A protein surface that mixes exposed methionine, leucine and proline with amides and acids poses a chemical problem: a binder must cover the greasy patches while giving the polar groups partners to replace water. Here that surface belongs to a kinase from Dinoroseobacter, and an 87-residue minibinder meets it with two helices. All structures and effects on binding come from a model's predictions, not from measurement.

Target sequence: MDKRTLIDDALSDPGVLIVFGGLPGAGKSTIAEALAAQIGAVHLVIDRIEAPLKARLGADIGPLGYNVAYQVATSNLDLGHVVIADCVNPIAMTRNAWMSVAMGCQAKMVQVNIQCSDLQEHRRRVEKRLTERPRQGLPDWQSVQARQIDEWPEADLTIDTYMRTPDESVSAIVSALRRLAPSRFGADPFARGVMGSG

Starting binder: MTKKERKAKRKFMEKMQKVARENNEFSLKMISFFEERKKKTDDPDKKRIYQNQIKFTKKHMKRFKKAFKEFEEEFEEELEEEEEEED

Here is the predicted structure of the unmutated complex.
């Protein structure tokens, strides 16, 4: 395949915005990193954007961190790239803003809700991260439990990381991407052709 | 398409129009936040940060407005075509 064909294909395919949501310690970053590596996506980690902004501007940065993330996502989606937005997305307002980014870029949006259904396991993960990464400003269990997260009926997929391993979670997301954005990710010939499900 | 299905599609569009208005209001509030913070600081680097965010937000609002209008027009054309097929 020559350079012109590759460039033309990239320019003809719209970008894809994959929006994660879920509480800290639910398993988002592990899954998002693995998925990004597998599909060649830009991995936007909102917490990593906010940390240096808070250090420079003070703890109350208002909507600045999300707005910077929207801007970076826009730049990459305009180039036809796949972007993973790795953030909590606790309320409909931030989720609606991601939709407006995708629509403005004429990109497909896929929404993935990440949760850990077992309270003891979720607590263990939050506390383990604090012990192993004490200087990253990660929330303690009380702070995580105090956060409310709105119901997310628009999510295309909900992953329970207590019920699925990271590899199983990535596989489920890739399967959803092939169904929802087949022009970019292609249909899985083994899932449909071999099984004869039609 | 049934009468219930058409009513549901129109209600969906009304919901989307509400979401679009709320997103526009949110964008205007972000601009106001950045303007206020820009006014409060003498640090030229901080002023530049806030000004860049204002510029992006305004550009994004225009892009979204255009994209949403096109979405509305396509949605209405599809509804009209389905009504004509029933006649």
């Amino acid at each position: 395949m020559d350079k012109r064909t590759l460039i033309d294909d990239a320019l003809s395919d719209p970008g894809v915005l994959i929006v994660f949501g879920g509480l800290p310690g639910a398993g988002k970053s592990t899954i998002a990193e693995a998925l990004a590596a597998q599909i060649g996506a830009v991995h936007l980690v909102i917490d990593r954007i906010e940390a240096p902004l808070k250090a420079r501007l003070g703890a109350d940065i208002g909507p600045l961190g999300y707005n910077v993330a929207y801007q970076v996502a826009t730049s990459n989606l305009d180039l036809g790239h796949v972007v993973i937005a790795d953030c909590v997305n606790p309320i409909a307002m931030t989720r609606n803003a991601w939709m407006s980014v995708a629509m403005g870029c004429q990109a497909k949006m896929v929404q993935v809700n990440i949760q850990c259904s077992d309270l003891q396991e979720h607590r263990r993960r939050v506390e383990k991260r604090l012990t192993e990464r004490p200087r990253q400003g990660l929330p303690d269990w009380q702070s995580v439990q105090a956060r409310q997260i709105d119901e997310w009926p628009e999510a295309d997929l909900t992953i329970d990381t207590y019920m699925r391993t990271p590899d199983e979670s990535v596989s489920a997301i890739v399967s959803a991407l092939r169904r929802l954005a087949p022009s970019r990710f292609g249909a899985d010939p083994f899932a449909r052709g071999v099984m004869g499900s039609g | 398409m049934t009468k219930k299905e058409r009513k549901a599609k129109r209600k969906f569009m009304e919901k989307m129009q509400k979401v679009a208005r709320e997103n526009n209001e949110f964008s205007l509030k972000m601009i106001s936040f950045f303007e206020e913070r820009k006014k409060k600081t003498d640090d030229p680097d901080k002023k530049r940060i806030y000004q860049n965010q204002i510029k992006f937000t305004k550009k994004h609002m225009k892009r979204f407005k255009k994209a949403f209008k096109e979405f509305e027009e396509e949605f209405e054309e599809e509804l009209e075509e389905e009504e004509e097929e029933e006649d």

Each round alters the template, the best design so far. Kinase residues are labelled as the target's; all others are the binder's.

## Round 1: K15D, F33W, E70R

F33 rests on target loop residues I61, G62 and P63, while K15 and E70 graze target E154 and Q106. The variant is predicted to perform on par with the template, which stays. W33 covers the same residues and the two faint contacts vanish, suggesting that a larger ring adds little here.

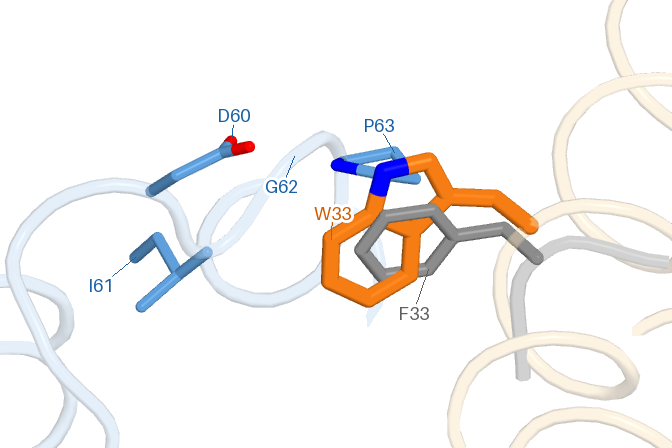
F33W beside target D60, I61, G62 and P63, with the old side chain gray, the new one orange and target residues blue. Throughout, dashed lines are the polar contacts of just the one model drawn; the discussion ignores those that don't recur across predictions.

## Round 2: M30V, D45E, F56A

M30 touches target P63 and N67, F56 spans target N67, Y70, Q71 and T74, and D45 has no steady partner. These changes make an equivalent binder in the model and are not kept. V30 retains only target P63 and A56 only target Q71, but a new salt bridge from E45 to target R56 may compensate.

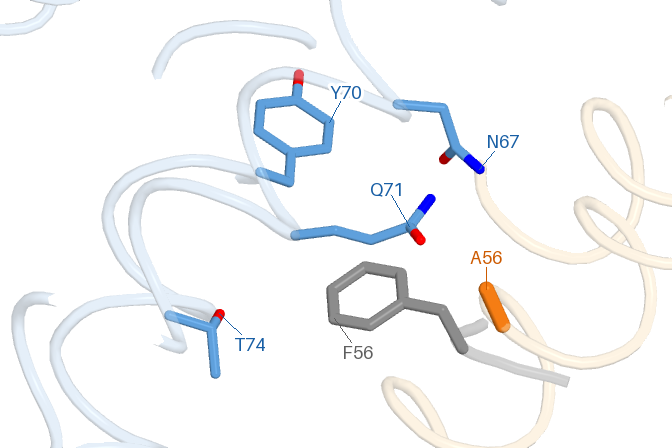
F56A beside target N67, Y70, Q71 and T74.

## Round 3: D45N, Q53R, E70Y

Q53 lies against target L64 and hydrogen-bonds to target N67 and Q71; D45 and E70 make little or no contact. Predicted affinity falls sharply. The variant cannot be placed reliably on the target. Perhaps arginine, longer and only a hydrogen-bond donor, cannot replace an amide that both donates and accepts.

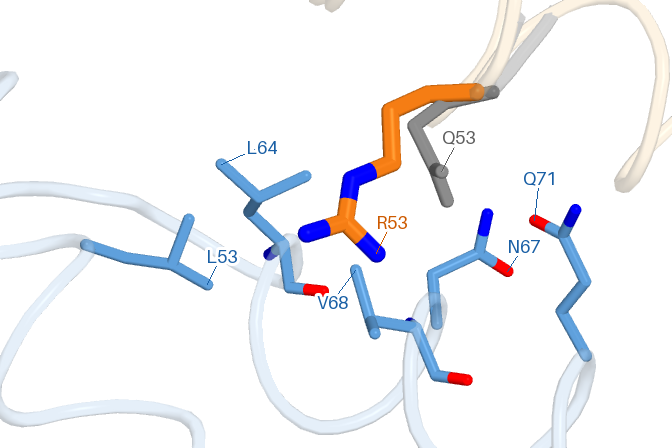
Q53R, overlaid on the template's pose, with target L53, L64, N67, V68 and Q71.

## Round 4: E36K, F56W, E80A

Of these residues, only F56 holds the target, at its N67, Y70, Q71 and T74. The variant is predicted to outperform the template and replaces it, carrying all three changes forward. W56 covers target Y70, Q71 and T74, and R63 gains contact with target C105. The indole may fit this patch better, though round 2 suggests that size alone is not decisive. Removing two acids could also help.

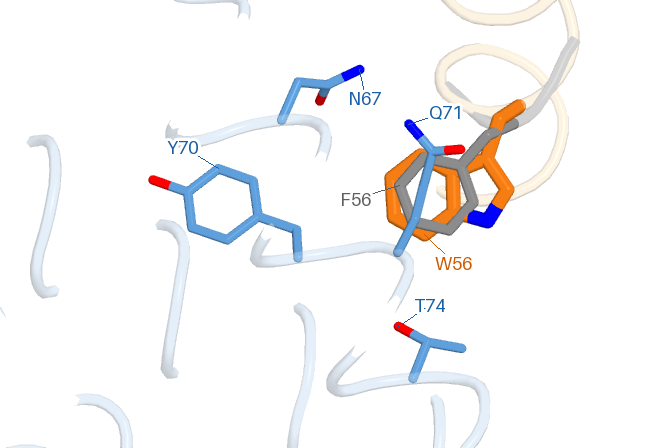
F56W beside target N67, Y70, Q71 and T74.

## Round 5: K15H, F26L, A67V

In this template K15 forms a salt bridge with target E154, F26 covers target M93 and A97, and A67 brushes target M103 and G104. The changes make a poorer predicted binder. The salt bridge disappears, L26 loses target A97 and V67 stays marginal. The losses probably outweigh a new hydrogen bond from E22 to target N96.

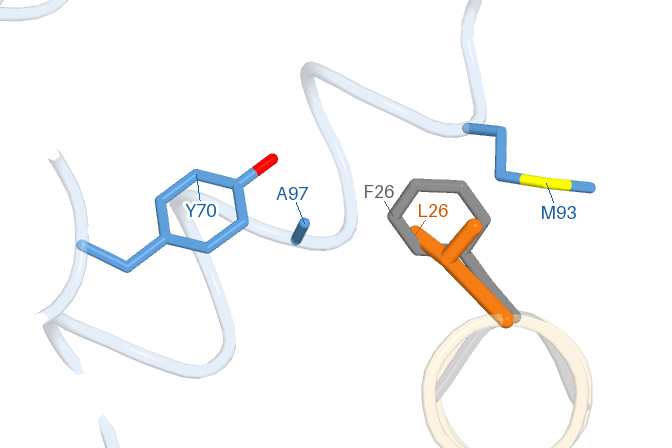
F26L beside target Y70, M93 and A97.

## Round 6: M30K, W56F, H60N

M30 meets target P63 and N67, W56 covers target Y70, Q71 and T74, and H60 rests on target S100 and V101, hydrogen-bonding to the serine. Computed affinity falls. K30 now hydrogen-bonds to target N67 and F56 keeps the same partners, but N60 retains only its hydrogen bond and R63 loses target C105. Thinner packing is a plausible cause.

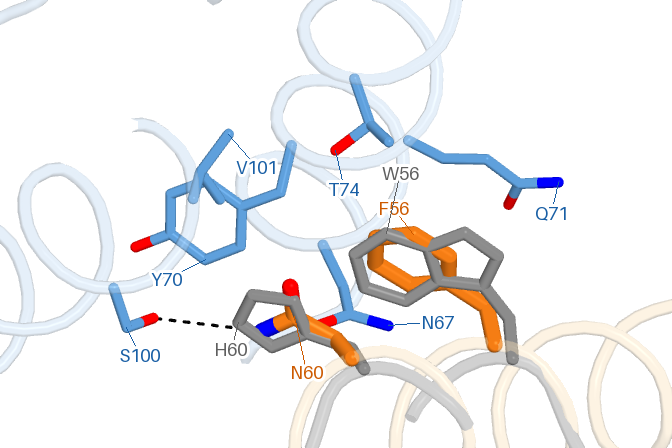
W56F and H60N beside target N67, Y70, Q71, T74, S100 and V101.

## Round 7: F33L, A67D, F68N

F33 covers the target loop at I61 to P63, while F68 and, faintly, A67 touch target M103. The variant performs far worse than the template in the model. No dependable pose emerges, but polar groups beside a methionine and a smaller side chain on the loop could weaken two hydrophobic patches at once.

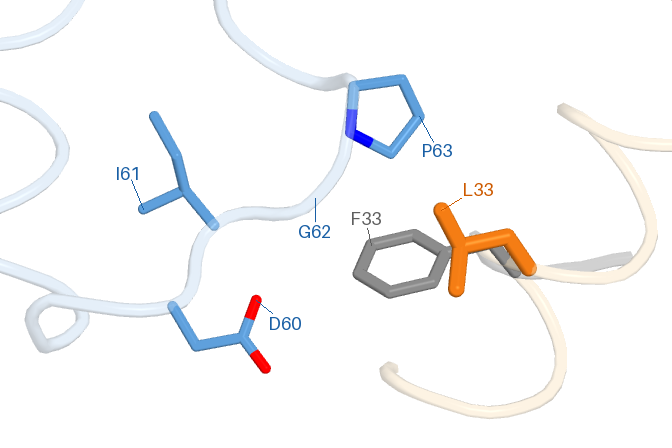
F33L beside target D60, I61, G62 and P63.

## Round 8: V19S, F34Y, W56S

V19 contacts target N96 and M99, F34 target P63, L64 and N67, and W56 target Y70, Q71 and T74. The result is a much poorer predicted binder. Its placement is uncertain, so reasons are tentative: the serines remove nonpolar surface, and the tyrosine hydroxyl may lack room.

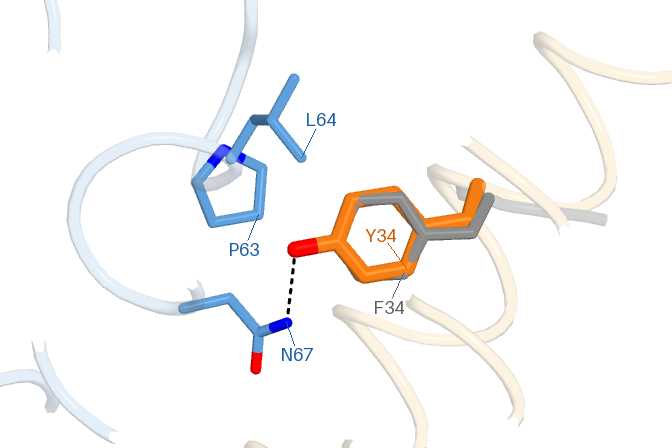
F34Y beside target P63, L64 and N67.

## Round 9: F26W, F33N, W56Q

These three rings cover target M93 and A97, the target loop, and the patch around target Y70, respectively. Expected affinity drops steeply. The model settles on no clear arrangement. Trading two rings for amides probably costs packing, and the effect of W26 cannot be separated.

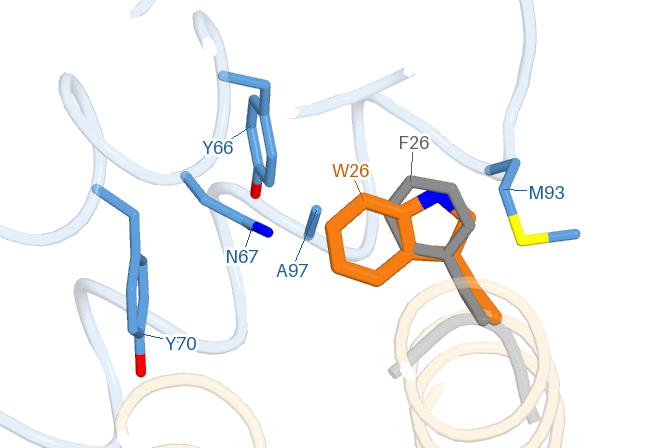
F26W beside target Y66, N67, Y70, M93 and A97.

## Round 10: F26Y, E70K, F71I

F26 sits on target M93 and A97, E70 grazes target Q106, and F71 leans on target M103. Predicted performance matches the template, which is retained. Y26 keeps both partners, K70 has none and I71 only skims the methionine. Position 26 seems to tolerate a hydroxyl, and position 71 may be forgiving.

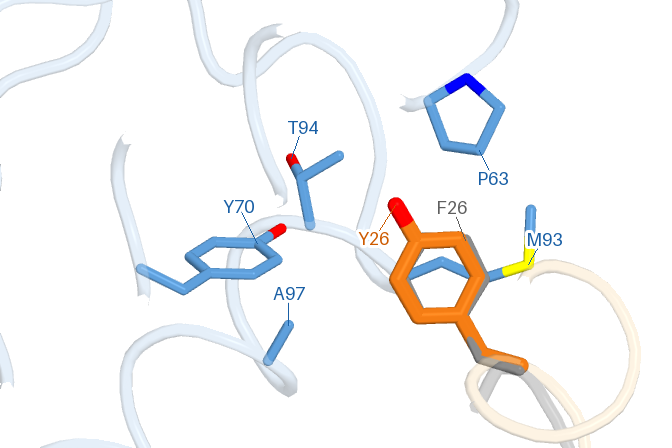
F26Y beside target P63, Y70, M93, T94 and A97.

## Round 11: E22L, R37E, R63Q

E22 brushes target N96. R37 and R63 form salt bridges with target D60 and D78, and hydrogen-bond to the target backbone at D60 and G104. The changes make a far poorer binder in the model. None of the new residues holds a steady contact, and K15 loses its bridge to target E154. Lost charge pairing is the likely reason, and E37 may also repel target D60.

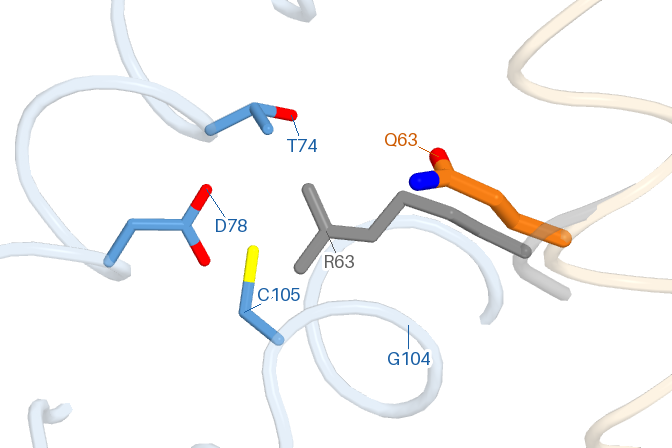
R63Q beside target T74, D78, G104 and C105.

## Round 12: F12W, F26Y, K29W

F26 touches target M93 and A97, while F12 and K29 lack steady partners. Predicted affinity rises, and all three changes enter the template. Y26 keeps the old contacts, W12 makes none, and W29 reaches target P63. Aromatic faces pack well against proline, so W29 is a likely contributor, although no variant isolates it.

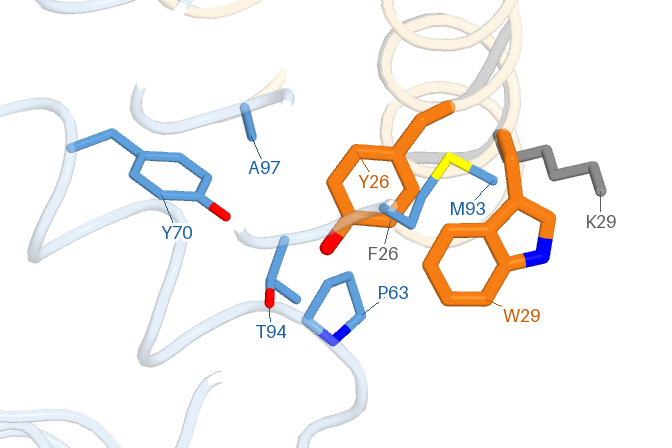
F26Y and K29W beside target P63, Y70, M93, T94 and A97.

## Round 13: N23Q, K46S, H60V

N23 and H60 both hydrogen-bond to target S100, H60 also touches target V101, and K46 lies along target L57. The variant is predicted to perform far worse than the template. Q23 shifts its hydrogen bond to the backbone of target A97, V60 disengages and S46 scarcely reaches the surface. Losing both bonds to the serine may outweigh the contacts that D45 and I49 gain.

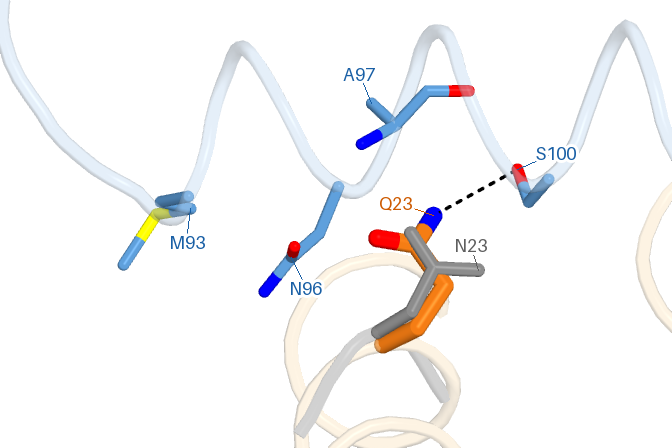
N23Q beside target M93, N96, A97 and S100.

## Round 14: E22K, Y26L, A67V

Y26 covers target M93 and A97, E22 grazes target N96, and A67 skims target M103 and G104. The changes yield a much weaker predicted binder. K22 has no steady contact, V67 remains peripheral and L26 again misses target A97. This suggests that position 26 needs a ring's reach, but round 5 also included A67V, so valine could share the blame.

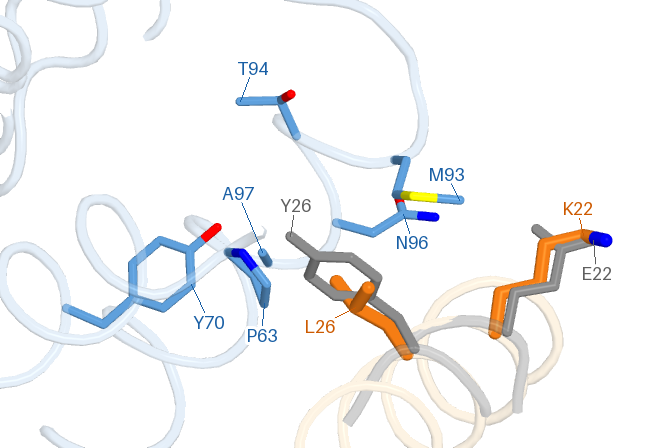
Y26L and E22K beside target P63, Y70, M93, T94, N96 and A97.

## Round 15: E22R, F34M, R63W

E22 lightly touches target N96, F34 spans target P63, L64 and N67, and R63 engages target D78, G104 and C105. Computed affinity falls a long way. M34 keeps only target L64. W63 lies against target T74, G104 and C105 without arginine's polar bonds, while W56 loses target T74 and H60 loses target S100. The new bulk may unseat these neighbours, despite some gains along the first helix.

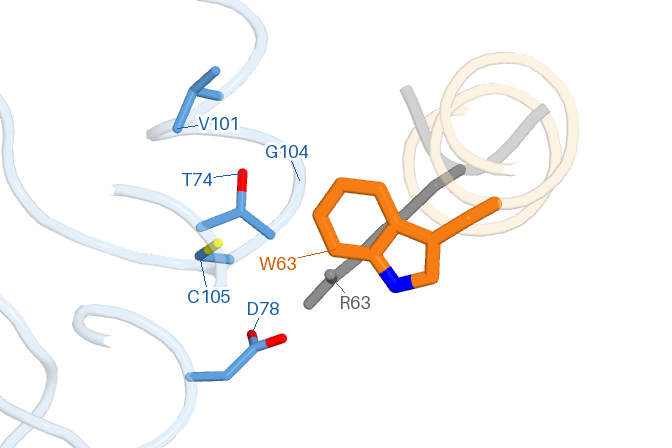
R63W beside target T74, D78, V101, G104 and C105.

## Round 16: V19I, N23R, F33Y

V19 touches target N96, N23 hydrogen-bonds to target S100, and F33 covers the target loop. The variant is predicted to perform worse than the template. All those contacts survive, R23 adds packing against target A97 and S100, and Y33 adds a hydrogen bond to the backbone of target G62. The contacts do not explain the decline.

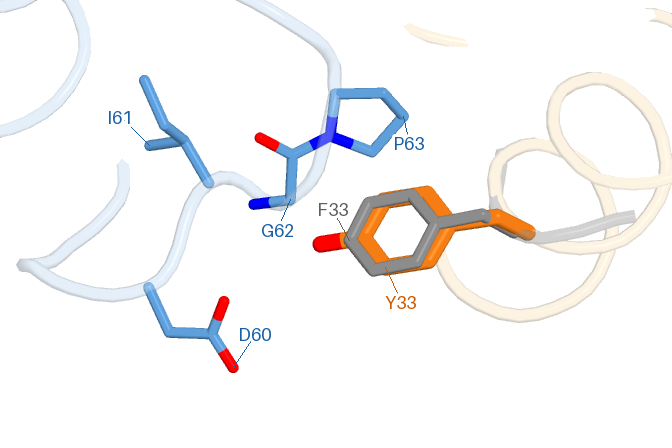
F33Y beside target D60, I61, G62 and P63.

## What the target wants

The best design comes from round 12 and carries F12W, F26Y, K29W, E36K, F56W and E80A. It is predicted to bind far better than the start, with a confidently modelled interface.

Final binder: MTKKERKAKRKWMEKMQKVARENNEYSLWMISFFEKRKKKTDDPDKKRIYQNQIKWTKKHMKRFKKAFKEFEEEFEEELAEEEEEED

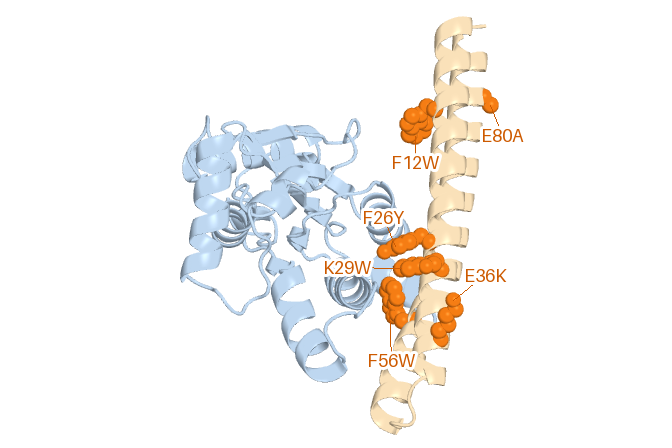
The final complex, with the target pale blue, the binder pale orange and side chains that differ from the start as orange spheres.

The predictions favor aromatic cover for the nonpolar patches: W29, F33 and F34 around target P63, phenylalanine or tyrosine at 26 over target M93 and A97, and W56 along target Y70, Q71 and T74. F64, F68 and F71 surround target M103. Between these patches, the favored designs keep neutral hydrogen-bonding side chains, with Q53 and T57 at target N67, and N23 and H60 at target S100. R37 and R63 pair with target D60 and D78.

Because the changes came in groups, rules for single positions remain inferences. The predictions disfavor replacing those arginines, putting arginine at 23 or 53, giving up H60, shrinking 26 to leucine, and swapping interface rings for small polar residues. Extra contacts alone do not ensure better predicted binding: both improvements added aromatic surface while leaving the existing polar pairs in place.